# Side-chain replacements in a minibinder against an OmpR/PhoB-type domain-containing protein

The target is an OmpR/PhoB-type domain-containing protein from a Bacillota bacterium.

Target sequence: MAEPAAPAGTSEGRRPTRVRHGPLTLDTERREAVIYGRAVPLTRLEFDFLRILLEAPGRTFSRDEVITRLHAVDAKVPTDRALDNLVVRLRRKLRDDPRRPRLIQAVWGLGYRLVAPAAEAGLELARQAIDLLPVPAFLLARDRAVVAANPVAERLLQRTPQAMPCYDLLQCRAGTCSLRDRCAGLEAMASRLPVQRRYTITTPAGSMTMQAVYLPLAAGHQTYCLLVLTRARTRRD

Starting binder sequence: SDAKASYRAELEEFIDQLWDYLKRYDDDDDDDDDDDYNEFLRETLRSVISALQKFIKKLLKSSSSSSDDDDDDDDDDD

Computed backbone of the complex, before any changes:
Amino acid sequence: MAEPAAPAGTSEGRRPTRVRHGPLTLDTERREAVIYGRAVPLTRLEFDFLRILLEAPGRTFSRDEVITRLHAVDAKVPTDRALDNLVVRLRRKLRDDPRRPRLIQAVWGLGYRLVAPAAEAGLELARQAIDLLPVPAFLLARDRAVVAANPVAERLLQRTPQAMPCYDLLQCRAGTCSLRDRCAGLEAMASRLPVQRRYTITTPAGSMTMQAVYLPLAAGHQTYCLLVLTRARTRRD
Amino acid sequence: SDAKASYRAELEEFIDQLWDYLKRYDDDDDDDDDDDYNEFLRETLRSVISALQKFIKKLLKSSSSSSDDDDDDDDDDD
């Protein structure tokens, strides 16, 4: 008679004290981080910050949520500014470029998340490819954050639109784009079909009317939305 | 190298997805008064596909010699 497929305690009796996320390995027993095989000394707060994000990779943790969880394990609770400075130092130690994050992504106005390993590879690839487009182009994640933008987009906005919500960039906050059930990017990703919208956007150079094409693209286990902006055509003769 | 081959395969998967979108809207009946909508979408898709294809070609080139592929944008290396 066949026994159960496996003893119930085999895997759990040897539960690993190490958690992997892409090139990052966190040793929870020793409170050490290893990235690309290199040990990285972390302060208590830096380690706990990473451990919090590792509880749900890809999920955006608000600044308030991170501070609350850090408070449970540390007597000195950082302010929002102190948390942001902690992340700057942590990125330096992990060699994680904030303009092209491979590990820690800031979601402007919201908080922080870990970039999924497959998403990191797709991000780098998509970023390199969209640099060839002669029009503003953006890569959007499912939480509507801009995870990449090409140089044309950066010149149009006269800033680096790193990890900010797309609706802040397009200044459509006032009710249509900012609502989840009216978001064209979410619509495109949910339907798996291209979506188009027409926007009047405000840039430092003034107002302009743009056509927006949202193209859902799969990369590994993640879905992104490639947003391409072009000038709207004049319909009159 | 193996990294270039992996990047090529992933970019070709993106091109396949974009091509599938283009086929959906290519030669469609546009009697629904969405001619400008579909034409603009098709133009955008073709532009993105062309950019990705050009990126793949540049990724594969390693010398300064001009190796033509019968592309309309065939230029000198730099």

All structures and binding effects described here are computational predictions, not experimental measurements.

## S6L

S6L is predicted to give a better binder than the starting design. Ser6, in binder helix 1, has no stable target contact, whereas leucine rests against target Pro23 and Tyr36. Binder Asp2 also gains contact with Tyr36. Covering these two rings with a nonpolar side chain likely explains the gain. This variant becomes the template, the design on which further replacements are made.

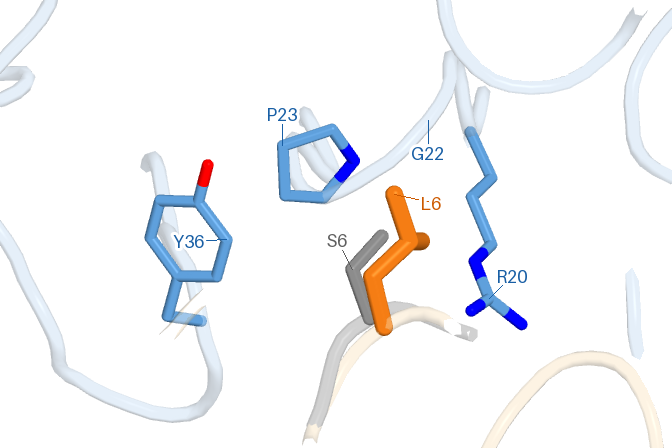
S6L near target Pro23 and Tyr36, with the old side chain in gray, the new one in orange and target residues in blue. Throughout, dashed lines are the polar contacts of just the one model drawn; the text goes by what most predictions agree on, which may be fewer bonds.

## Y37T

In the model, Y37T leaves the complex about as stable as before. Threonine, in helix 2, loses the tyrosine's packing against target Gln196 but keeps the backbone hydrogen bond to it, suggesting that the ring contributes little. The template is unchanged.

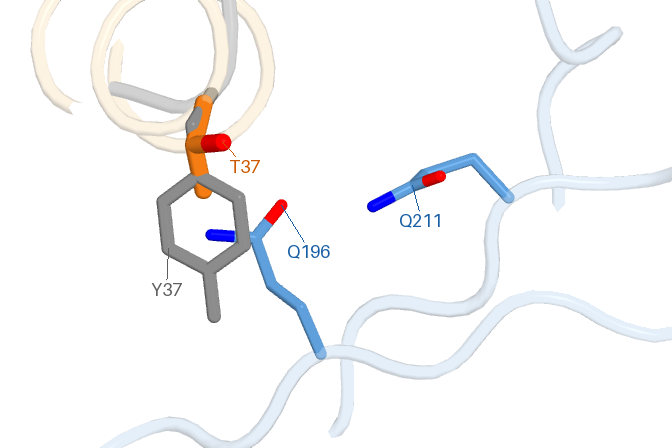
Y37T beside target Gln196 and Gln211.

## D20P/E39R

Under D20P/E39R, the interface is expected to become far weaker. Neither binder Asp20 nor Glu39 touches the target consistently, yet the variant cannot be placed reliably. Proline may disrupt helix 1, and arginine reverses a charge on helix 2, but their effects are not separated. Neither is kept.

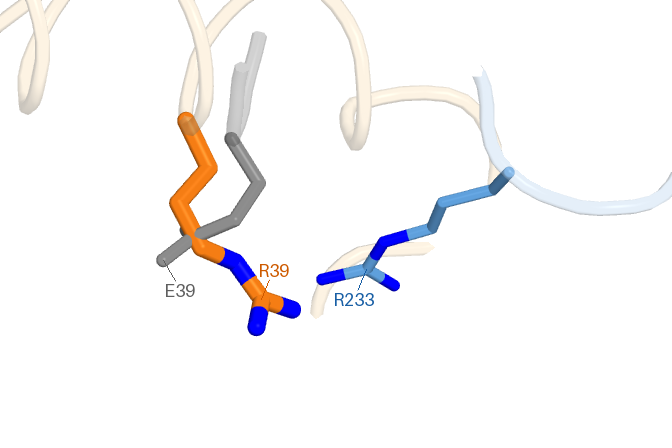
E39R near target Arg233, with the variant overlaid on the template's pose.

## D2E

D2E is computed to be roughly neutral. In helix 1, Asp2 contacts target Tyr36 and forms a salt bridge with target Arg95. The longer glutamate retains the charge but neither interaction, so these contacts appear dispensable. The template keeps Asp2.

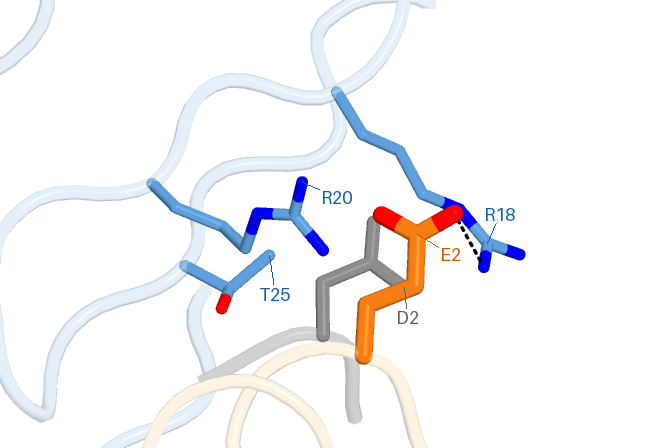
D2E in superposed binders, with target Arg18, Arg20 and Thr25.

## F14V/Y21V

The predicted outcome of F14V/Y21V is a strongly destabilized complex. In the template's helix 1, Phe14 lies against target Leu217 and Ala219, while Tyr21 contacts target Pro194 and Pro216 and hydrogen-bonds to the Pro216 backbone. The variant has no dependable binding mode. Valine lacks the reach of either ring and is less favorable in helices, so either replacement could be responsible. Both are discarded.

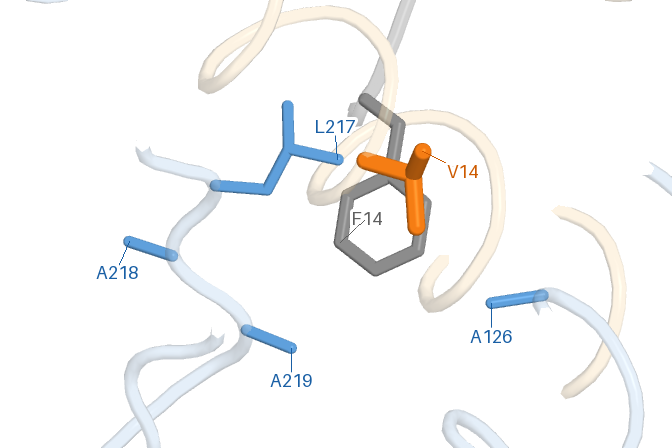
F14V overlaid on the template's pose, near target Ala126, Leu217 and Ala219.

## L52K

With L52K, the modelled interface becomes much weaker. Leu52, in helix 2, only grazes target Ala129, yet lysine leaves the binder's placement uncertain. So small a contact does not explain the loss; the charge may be poorly accommodated in nonpolar surroundings, or leucine may support the binder's own fold. Leu52 stays.

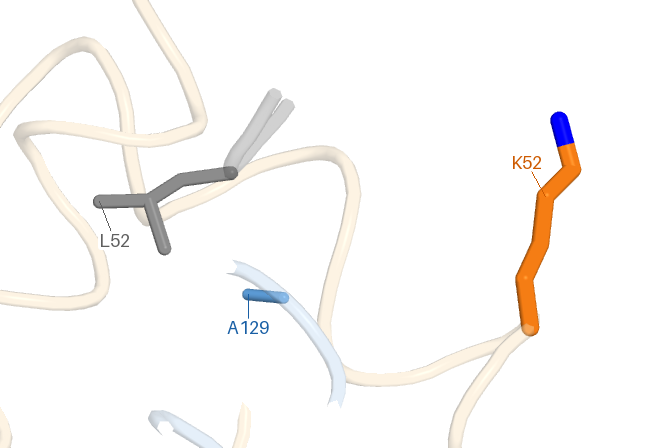
L52K overlaid on the template's pose, beside target Ala129.

## Y37Q

Y37Q is probably a neutral change in predicted binding. Like threonine, glutamine preserves the backbone hydrogen bond to target Gln196 without the tyrosine's packing. This again suggests that side-chain identity matters little here. The template retains Tyr37.

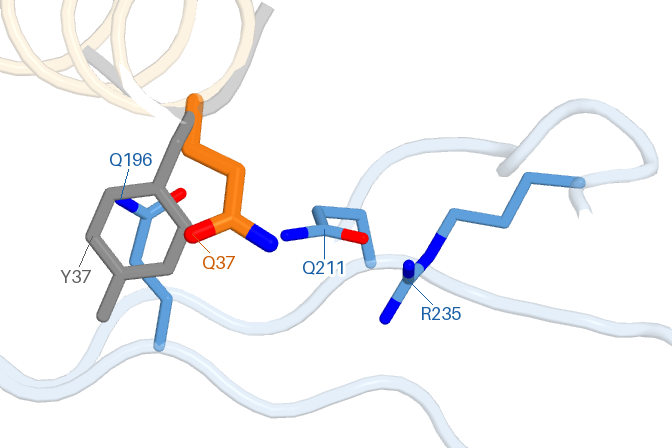
Y37Q with target Gln196, Gln211 and Arg235.

## A9I

A9I leaves the computed stability of the complex essentially unchanged. Ala9, in helix 1, makes marginal contact with target Arg20, whereas isoleucine reaches target Tyr36 and Gly37. The added packing brings no evident benefit, and the replacement is not carried forward.

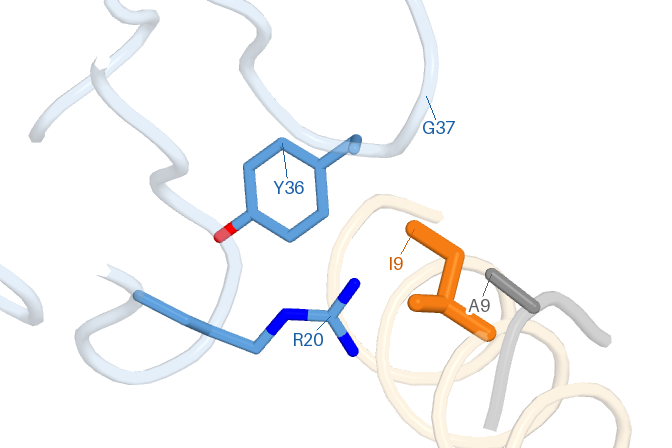
A9I near target Arg20, Tyr36 and Gly37.

## Y7L/K54V

Under Y7L/K54V, the interface is predicted to weaken greatly. Binder position 7 still contacts target Ala121 and Leu125, and position 54 still contacts target Leu132. Elsewhere, binder Asp2 loses its packing against target Tyr36, and binder Leu6 loses target Pro23. The start of helix 1 may shift, although neither replacement can be singled out as the cause. The template stands.

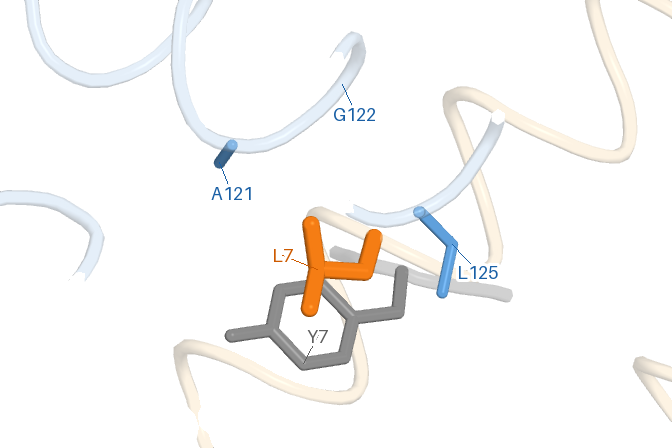
Y7L in superposed binders, with target Ala121, Gly122 and Leu125.

## E10Y

E10Y is expected to bind about as well as the template. Glu10, in helix 1, skims target Ala118, Gly122, Leu125 and Ala219, while tyrosine settles against Leu125. Binder Tyr7 already contacts that leucine, which may limit the value of another ring. Glu10 is retained.

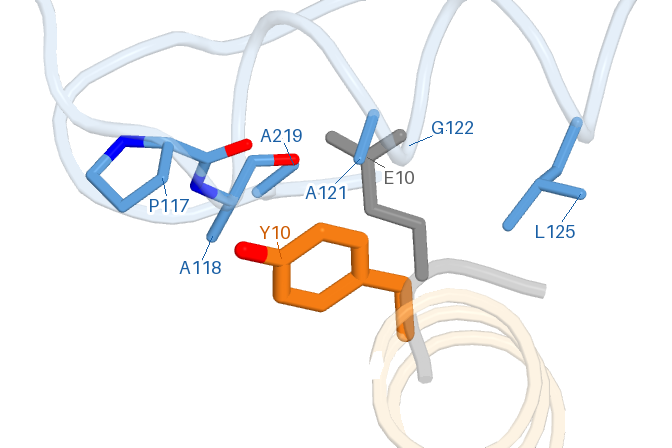
E10Y among target Ala118, Gly122, Leu125 and Ala219.

## L6A/D36P

L6A/D36P sharply destabilizes the modelled complex, and no reliable bound arrangement emerges. The replacements remove both the leucine that covers target Pro23 and Tyr36 and the helix 2 aspartate that pairs with target Arg233. Proline also restricts the backbone. Any of these changes could contribute, and the variant is set aside.

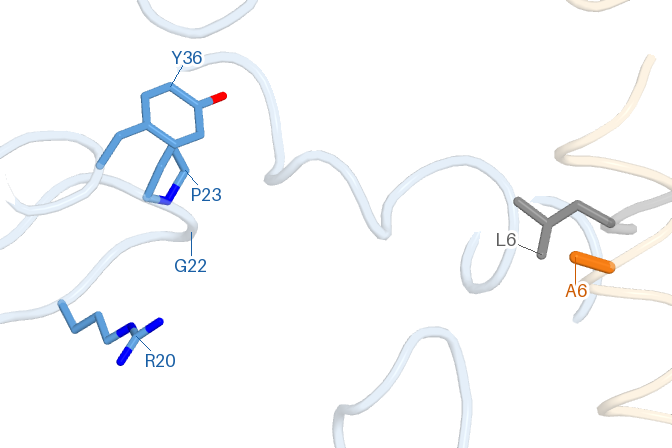
L6A beside target Pro23 and Tyr36.

## L18F/L41I

Under L18F/L41I, the interface is predicted to become stronger. In helix 1, Phe18 keeps the leucine's contacts with target Leu215 and Leu217. In helix 2, Ile41 keeps target Pro194 and adds Gln196. The gain comes even though binder Gln17 loses contact with target Leu217 and binder Tyr37 loses its backbone hydrogen bond to Gln196. A closer nonpolar fit is plausible, but the credit belongs to the pair. This variant becomes the template.

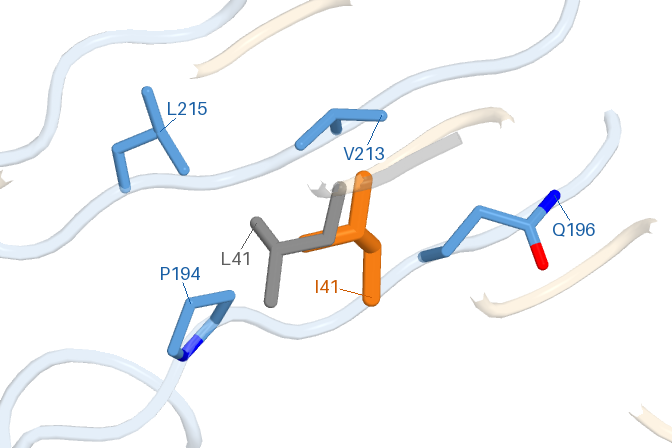
L41I with target Pro194, Gln196, Val213 and Leu215.

## L11Y/V48W

L11Y/V48W is computed to be a far worse binder. In the template, Leu11 of helix 1 meets target Leu125, and Val48 of helix 2 fits against target Leu133 and Leu226. With two larger aromatic residues, the binder has no well-defined position, possibly because one or both overcrowd these leucines. Neither replacement is adopted.

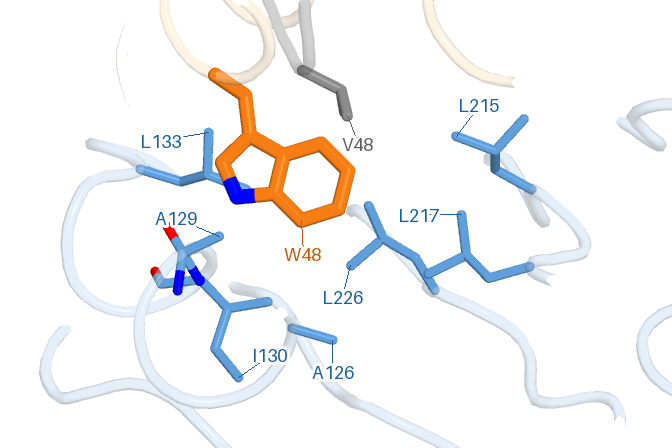
V48W among target Ala129, Leu133, Leu215 and Leu226.

## R24Y/E43D

The expected outcome of R24Y/E43D is a complex of similar stability. Tyrosine at position 24 of helix 1 contacts target Leu193 just as arginine does, suggesting that this contact needs no charge. At position 43 of helix 2, neither acidic residue engages the target steadily. The template is unchanged.

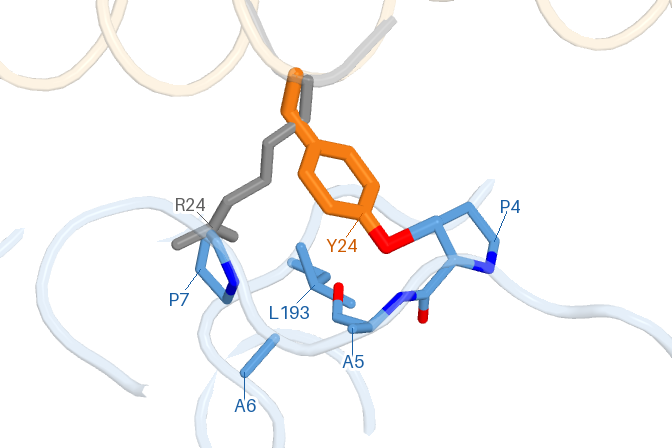
R24Y in superposed binders, near target Leu193 and the stretch from Pro4 to Pro7.

## A3M/F40T

With A3M/F40T, the computed interface becomes stronger. Binder Ala3 has no lasting target contact, and methionine only brushes target Arg102. In helix 2, Phe40 lies against target Gln211 and Arg233, whereas the smaller, polar threonine contacts Gln196. Binder Phe18 also gains target Leu226, and binder Tyr37 recovers its backbone hydrogen bond to Gln196. The helices may seat more closely, though neither replacement is tested alone. Both enter the template.

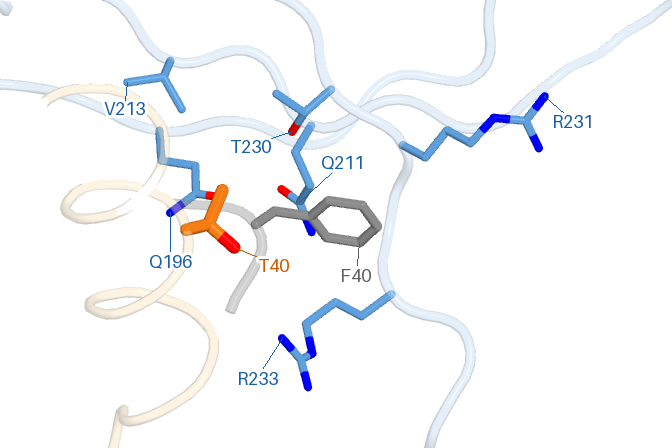
F40T with target Gln196, Gln211 and Arg233.

## Y7M/F14S

Y7M/F14S is predicted to destabilize the complex severely. Met7 preserves the tyrosine's contact with target Leu125. Binder Phe14, however, spans target Gly122, Ala126, Leu217 and Ala219, while serine scarcely reaches Leu217. Binder Leu6 also loses target Pro23 and Tyr36, and binder Gln17 no longer packs against target Ala218. Vacating the nonpolar site could loosen helix 1, although Y7M may contribute. The template keeps both rings.

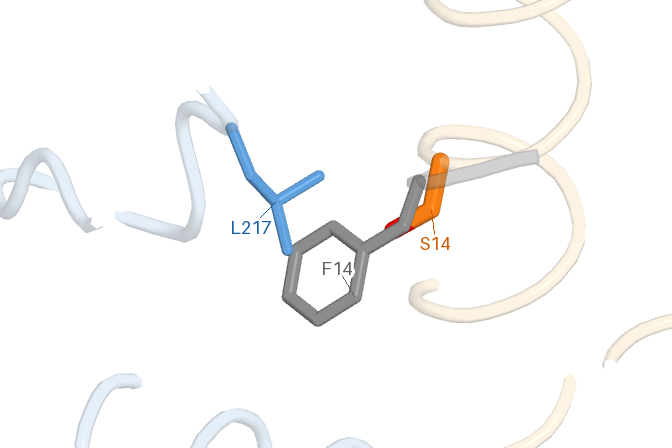
F14S in superposed binders, beside target Leu217.

## F14N/L45A

F14N/L45A is expected to bind much less well, and its position on the target is unresolved. Asparagine puts a polar amide in place of the ring that contacts target Gly122, Ala126, Leu217 and Ala219. Alanine shortens the helix 2 side chain that meets target Leu215. Both plausibly reduce hydrophobic burial, and neither is kept.

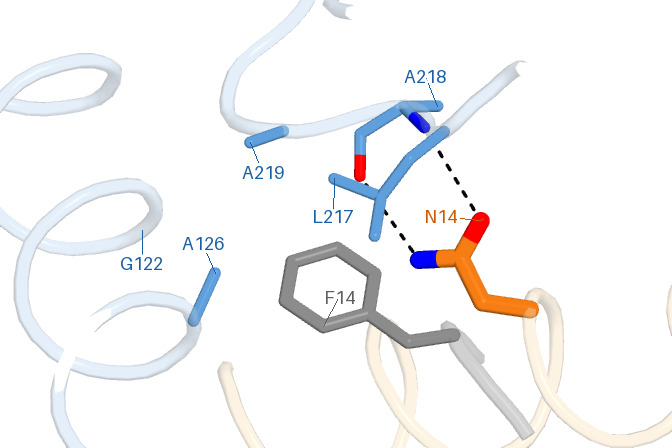
F14N near target Gly122, Ala126, Leu217 and Ala219.

## Final design and what the predictions favor

The best design carries A3M/S6L/L18F/F40T/L41I. It has a confidently modelled interface and is predicted to bind far better than the starting design.

Final binder sequence: SDMKALYRAELEEFIDQFWDYLKRYDDDDDDDDDDDYNETIRETLRSVISALQKFIKKLLKSSSSSSDDDDDDDDDDD

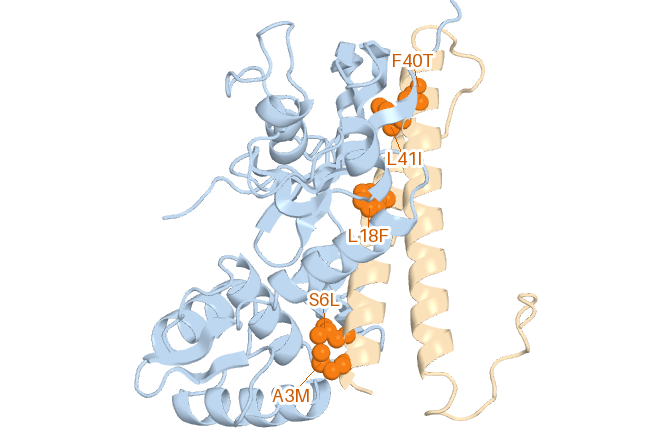
The final complex, with the target in pale blue, the binder in pale orange and side chains that differ from the start as orange spheres.

The predictions favor two helices presenting a mostly nonpolar face. On helix 1, leucine at position 6 covers target Pro23 and Tyr36, and is the only gain traced to a single replacement. Phe14 and Phe18 lie against the hydrophobic surface around target Leu217, Tyr7 meets target Leu125, and Tyr21 combines ring packing with a hydrogen bond to the target Pro216 backbone.

On helix 2, the favored side chains are mostly modest in size: Thr40 and Ile41 at target Gln196, Leu45 at target Leu215, and Val48 at target Leu133 and Leu226. Binder Ala51 and Phe55 extend this face to target Leu132. Polar contacts include salt bridges from binder Glu13 and Asp36 to target Arg20 and Arg235, respectively, and the backbone hydrogen bond from binder position 37 to target Gln196. Binder positions 2, 9, 10, 24, 37 and 43 tolerate the replacements tried, without predicted benefit.

The predictions disfavor lysine at binder position 52. On the less specific evidence of paired replacements, they also argue against removing the rings at 7, 14 and 21, shortening Leu6 or Leu45, enlarging residues 11 and 48, and placing proline in either helix.